Designing a minibinder against a plant UDP-glycosyltransferase

How does a small protein cover a broad, mostly nonpolar surface while also satisfying the polar groups within it? That is the problem posed by this site on UDP-glycosyltransferase 87A1-like, from flowering plants. A strand offers backbone hydrogen bonds, nearby helices and strands present aliphatic and aromatic side chains, and a few basic residues add positive charge.

The target sequence, possibly one domain of the protein: MGAAGTEPAIALHVLAIPYPGRGHVNPMMNLCKLISVRKPDILFTFVVTEEWHGFIGSDNRKPANICFATIPNCIPSELGRAKDFPGFLKAVATKMEAPFEQLLDRLELPVDVIIADTYLDWAVLVGNRRNIPVASLWTMSATVFSLFHHFELLKQNGHFPVELSGM

The starting minibinder, 78 residues long: LKRKIKDILEDDDDDPDEQQFQFFINVGGKLYFIVLKISKDPNKESKIYVIYEDDDGELRVEELEGDAITFFLKLYNN

Every structure and effect described here comes from a computed prediction of the interface, and none has been measured.

At the start, the binder's first strand pairs with the target backbone at Ser136 and Trp138. Its first helix lies against target Ala142, Val144 and Phe148, and its second helix meets target Leu12, Ile35 and Ala135. Each mutant is compared with the parent, meaning the best design so far.

1. In the Leu31Tyr + Leu73Phe mutant, predicted binding is about as strong as in the parent. On the binder's second helix, Leu73 touches only target Leu12, whereas Phe73 also reaches Val14, Ile35, Ile42 and Val113. On its second strand, Tyr31 keeps target Leu154 but loses Phe151. A gain may be offsetting a loss, and neither mutation is kept.

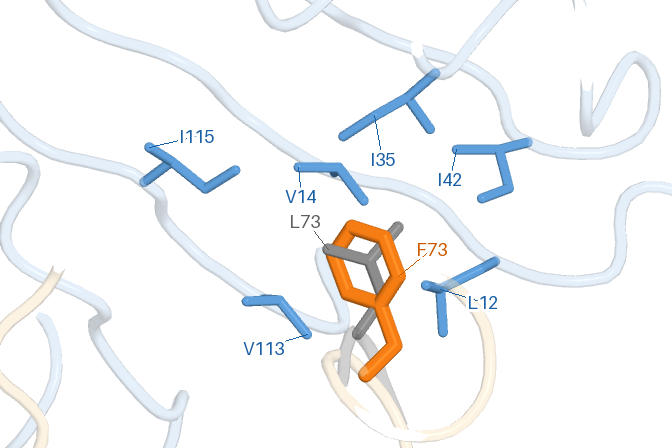
Leu73Phe, with the old side chain in gray, the new one in orange, and target residues including Leu12, Val14, Ile35 and Ile42 in blue. Each close-up shows one of several predicted models, with close polar atoms joined by dashes; the discussion ignores those that don't recur across predictions.

2. With Thr70Ser, modelled binding holds steady. Thr70, on the binder's second helix, only grazes target Lys39, and serine finds no lasting partner. The missing methyl group seems to matter little, and the parent stays.

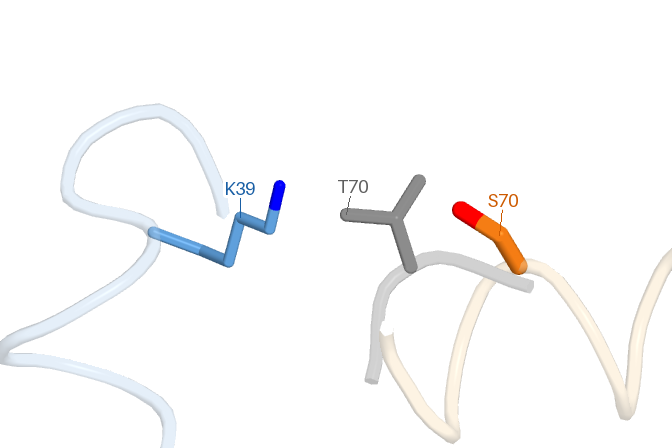
Thr70Ser beside target Lys39.

3. With Gln22Ile in place, computed binding stays level. This first-strand residue keeps its backbone hydrogen bond to target Trp138 and its contact with Ala142, while isoleucine adds packing against Trp138 and Leu147. Binder Ile51 loses Leu147, however, so packing may simply be redistributed. Glutamine is retained.

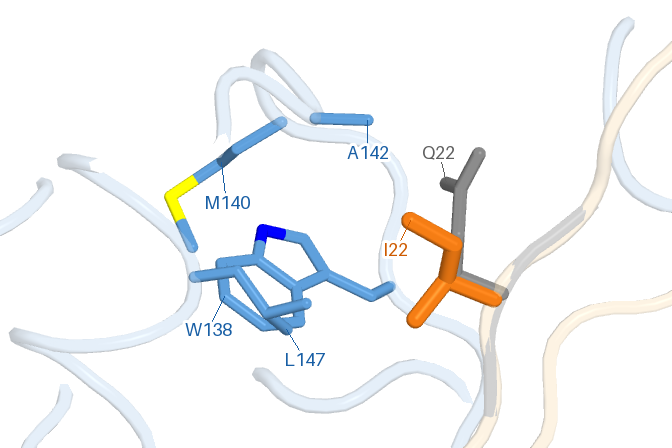
Gln22Ile among target Trp138, Met140, Ala142 and Leu147.

4. The predicted verdict on Gln19Asn + Phe24Lys is essentially unchanged binding. On the first strand, the shorter amide at 19 still hydrogen-bonds to target Asn30 and touches Leu34. Lys24 gives up the ring's contacts with target His150, Phe151 and Leu154 but preserves the backbone bond to Ser136. The binder shifts, and its first helix sheds some contacts. Strand pairing may be what sustains the interface; the parent stays.

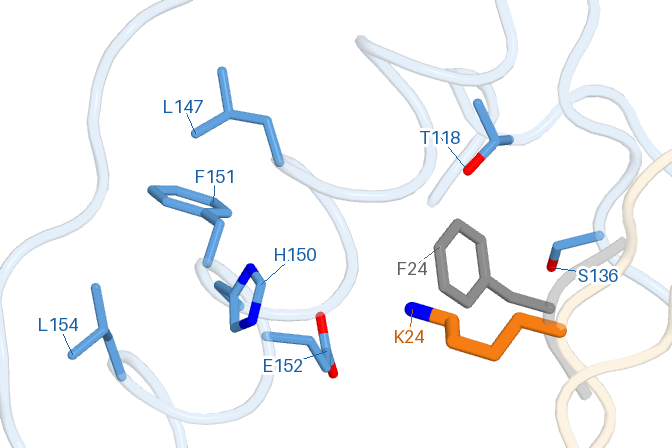
Phe24Lys near target Ser136, His150, Phe151 and Leu154.

5. When you put Phe33Trp + Thr70Asn into the binder, predicted affinity holds. The larger ring on the second strand adds target Phe148 to its existing partners, Leu147 and Phe151, while Asn70 loses threonine's faint touch on Lys39. Binder Leu9 and Gln22 both leave target Ala142 for other neighbours. These exchanges bring no evident net benefit and are not kept.

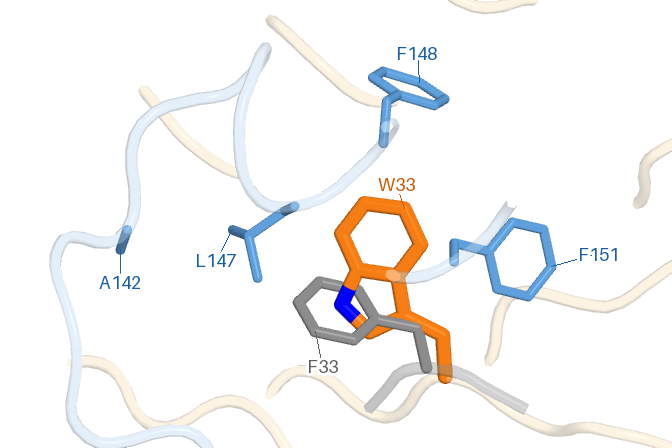
Phe33Trp with target Ala142, Leu147, Phe148 and Phe151.

6. Once Phe21His + Lys40Ser is made, the binder is expected to grip the target far more loosely than the parent does. In the parent, first-strand Phe21 sits against target Leu31, Leu34 and Leu137, and loop residue Lys40 also leans on Leu34. The mutant cannot be placed reliably, so its contacts are unknown. A polar imidazole plausibly suits those leucines poorly, although this pair alone cannot assign the blame. Both mutations are discarded.

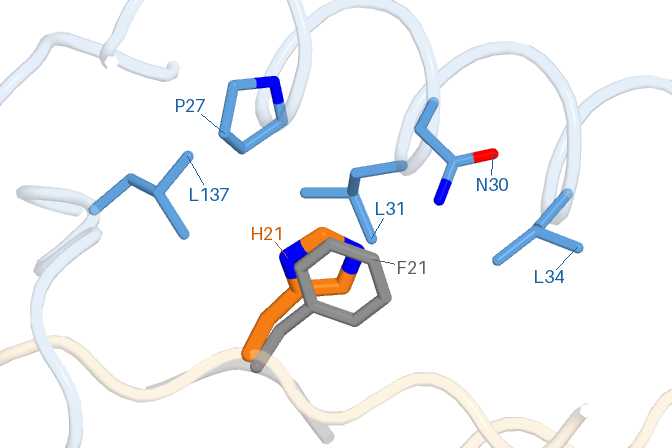
Phe21His, overlaid on the parent's pose, with target Pro27, Asn30, Leu31, Leu34 and Leu137.

7. In the Gln19Arg + Phe24Leu mutant, the modelled association is about as strong as in the parent. Arg19 still touches target Leu34 but loses the hydrogen bond to Asn30. Leu24 keeps only the backbone bond to target Ser136. Neither the amide's hydrogen bond nor the ring's packing appears essential, and the parent is unchanged.

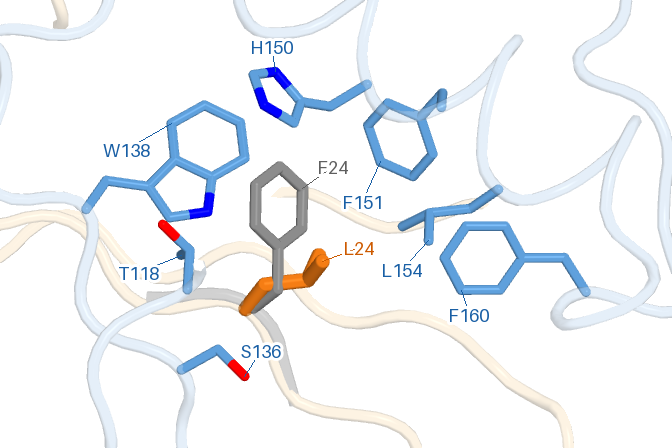
Phe24Leu near target Ser136, Trp138, His150, Phe151 and Leu154.

8. With Phe21His + Leu31Met, predicted binding weakens sharply. Binder Leu31 normally rests on target Phe151 and Leu154, but no trustworthy arrangement emerges to show what either new side chain does. This mutant shares His21 with mutant 6, which points to the loss of phenylalanine from the target's leucine cluster as the likely cause. The pair is dropped.

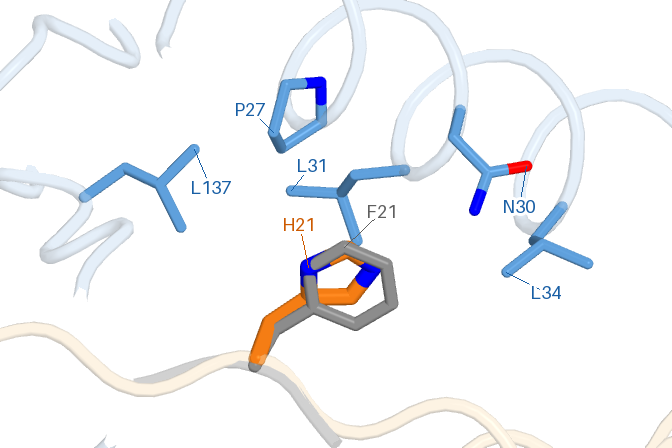
Phe21His, superimposed on the parent's pose, among target Leu31, Leu34 and Leu137.

9. With Phe24Met + Ile25Leu in place, computed binding stays level. Methionine, like lysine and leucine, preserves the backbone bond to target Ser136 without the ring's packing. Next door, Leu25 touches target Ala135 just as isoleucine does. Position 24 again seems to work chiefly through its main chain, and the parent stays.

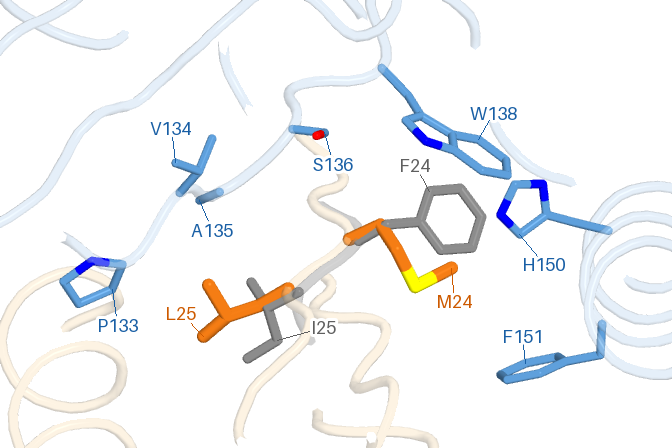
Phe24Met + Ile25Leu with target Ala135, Ser136, His150 and Phe151.

10. The predicted verdict on Ile25Val + Leu73Phe is improved binding. The smaller Val25 maintains contact with target Ala135. Phe73 extends beyond target Leu12 to Val14, Ile35 and Ile42, and binder Ile69 gains target Arg38 and Lys39. Fuller coverage of this aliphatic patch is an attractive explanation, but Phe73 brings no net gain in mutant 1. Tyr31 may mask its benefit there, or Val25 may contribute here; neither mutation is tested alone. This mutant becomes the parent.

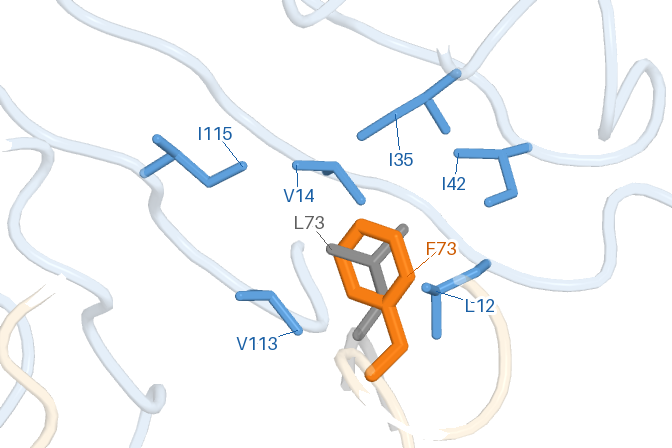
Leu73Phe among target Leu12, Val14, Ile35, Ile42, Val113 and Ile115.

11. When you put Lys40Val into the binder, expected affinity holds. In the new parent, this loop lysine merely brushes target Leu34, whereas valine settles against it. The added nonpolar contact is perhaps too small to matter, and lysine stays.

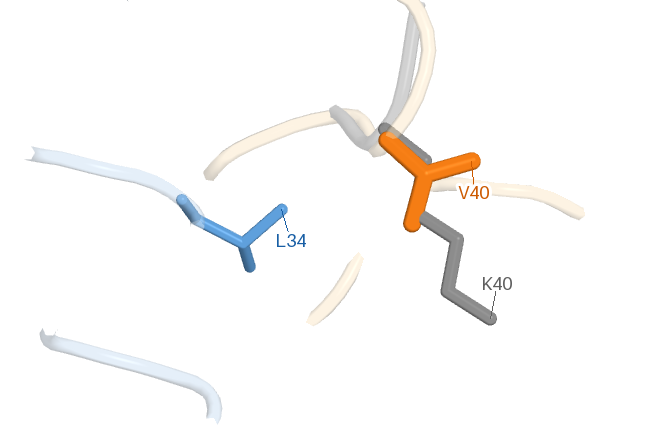
Lys40Val beside target Leu34.

12. Once Tyr76Val is made, the binder is predicted to grip the target more tightly than the parent does. Tyr76, on the second helix, lies against target Val113 and Pro133. Valine keeps Val113 and exchanges Pro133 for Ala135. A compact aliphatic group probably fits against these strands better than a bulky phenol. As the only mutation, it earns the credit and is carried into the new parent.

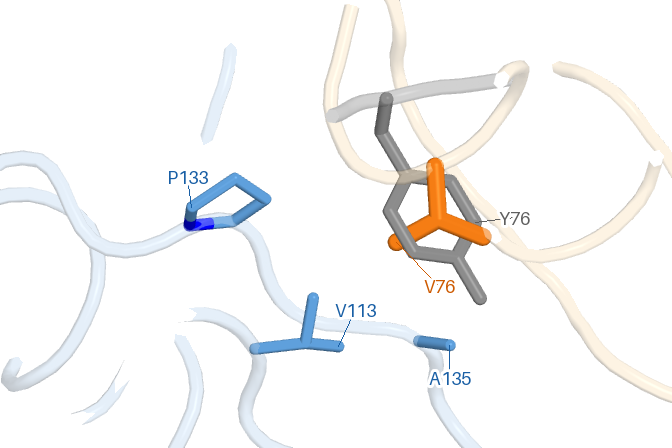
Tyr76Val with target Val113, Pro133 and Ala135.

13. In the Gly29Glu mutant, computed binding is about as strong as in the parent. Neither residue at this binder loop position makes a persistent contact with the target, which may explain why the added charge is tolerated. Glycine is retained.

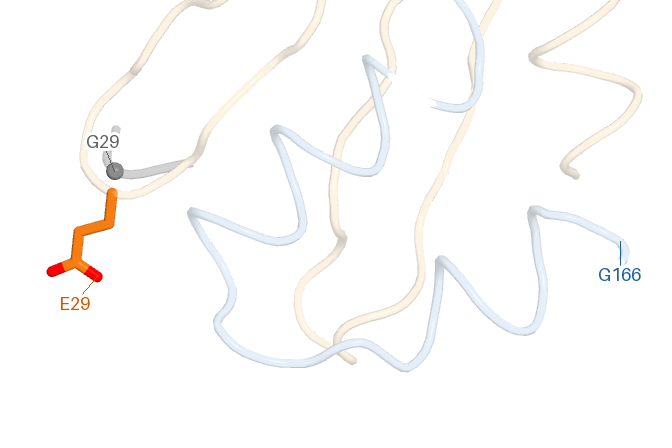
Gly29Glu with target Gly166.

14. With Ser46Gly, modelled binding holds steady. The loop serine hydrogen-bonds to target Arg38, and glycine loses that contact. In the parent, the binder's backbone also engages this arginine at Ser39, Asp41 and Lys44, so the serine's bond may be redundant. The mutation is not kept.

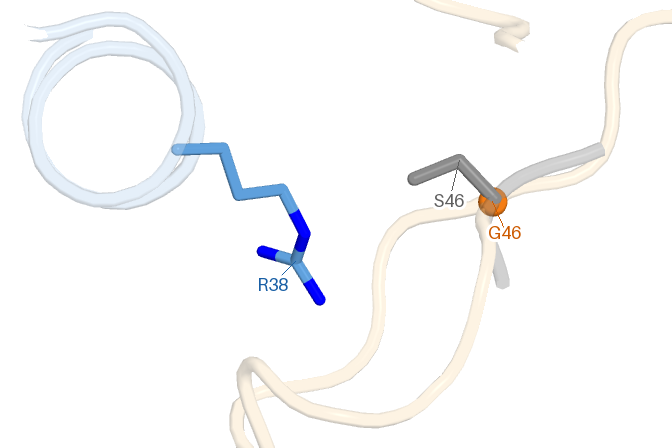
Ser46Gly beside target Arg38.

15. With Leu9Val in place, predicted binding stays level. The shorter side chain on the first helix holds target Ala142 but lets go of Thr143. Meanwhile, binder Glu10 gains a hydrogen bond to the backbone of target Val144, possibly compensating. Leucine stays.

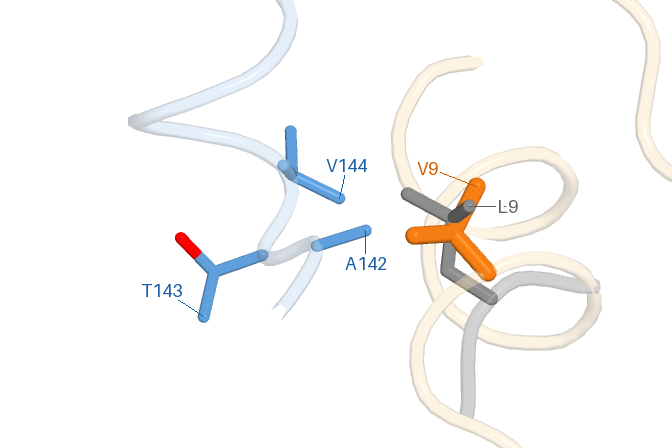
Leu9Val near target Ala142, Thr143 and Val144.

16. The computed verdict on Phe23Leu is essentially unchanged binding. On the first strand, Phe23 spans target Leu31, Ser136 and Leu137, while leucine reaches only Leu137. Binder Val76 also loses target Ala135. The contacts do not explain why these losses cost so little, and the parent is retained.

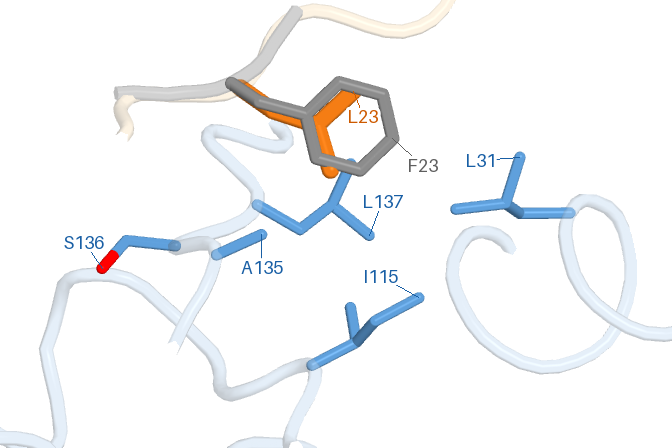
Phe23Leu among target Leu31, Ala135, Ser136 and Leu137.

17. When you put Lys6Glu + Thr70Ser into the binder, predicted affinity holds. On the first helix, Glu6 touches target Val144 as lysine does, suggesting that the contact depends on methylene groups more than charge. In this parent Thr70 hydrogen-bonds to target Lys39, and serine, which also bears a hydroxyl, does the same. Neither mutation is adopted.

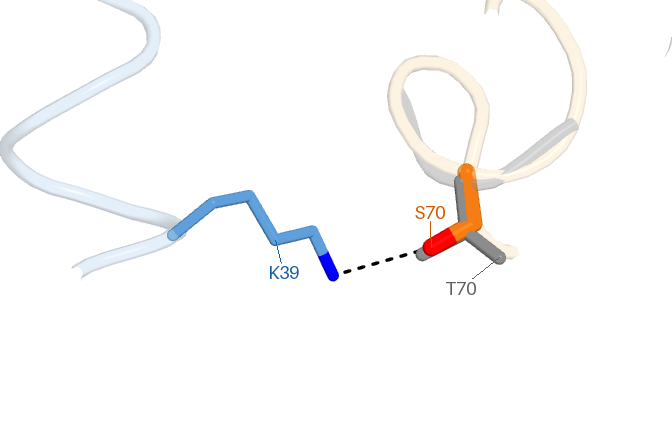
Thr70Ser near target Lys39.

The best design overall is mutant 12, which carries Ile25Val + Leu73Phe + Tyr76Val. It is predicted to bind far better than the starting design, and its interface is modelled with confidence.

Its sequence: LKRKIKDILEDDDDDPDEQQFQFFVNVGGKLYFIVLKISKDPNKESKIYVIYEDDDGELRVEELEGDAITFFFKLVNN

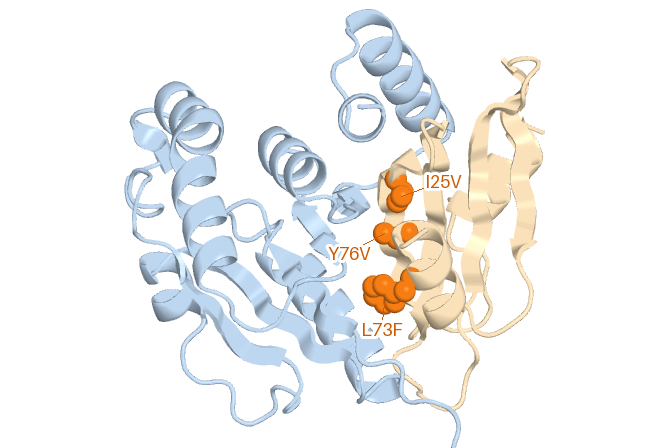
The final complex, with the target in pale blue, the binder in pale orange, and side chains that differ from the start as orange spheres.

What does this target want from a binder? The predictions favor a strand whose backbone at positions 22 and 24 pairs with target Trp138 and Ser136, with considerable freedom in those two side chains. They favor phenylalanine at binder position 21, against target Leu31, Leu34 and Leu137. Histidine there is the clearest thing to avoid, since both mutants containing it fare far worse.

On the binder's second helix, the favored arrangement puts phenylalanine at 73 over target Leu12, Val14, Ile35 and Ile42, accompanied by valine at strand position 25 against target Ala135. At binder position 76, a compact valine is preferred to tyrosine.

Around this core, the modelled binder covers target Phe151 with nonpolar side chains at 31 and 33, offers backbone hydrogen bonds to target Arg38, and pairs Glu53 and Asp67 with target Lys155 and Lys39, although those salt bridges are never tested. The substitutions tried at binder positions 6, 9, 19, 29, 46 and 70 leave predicted binding about where it is. Overall, the predictions favor preserving the paired strand and matching side-chain shape to each nonpolar patch, since extra bulk or an extra contact does not by itself ensure a gain.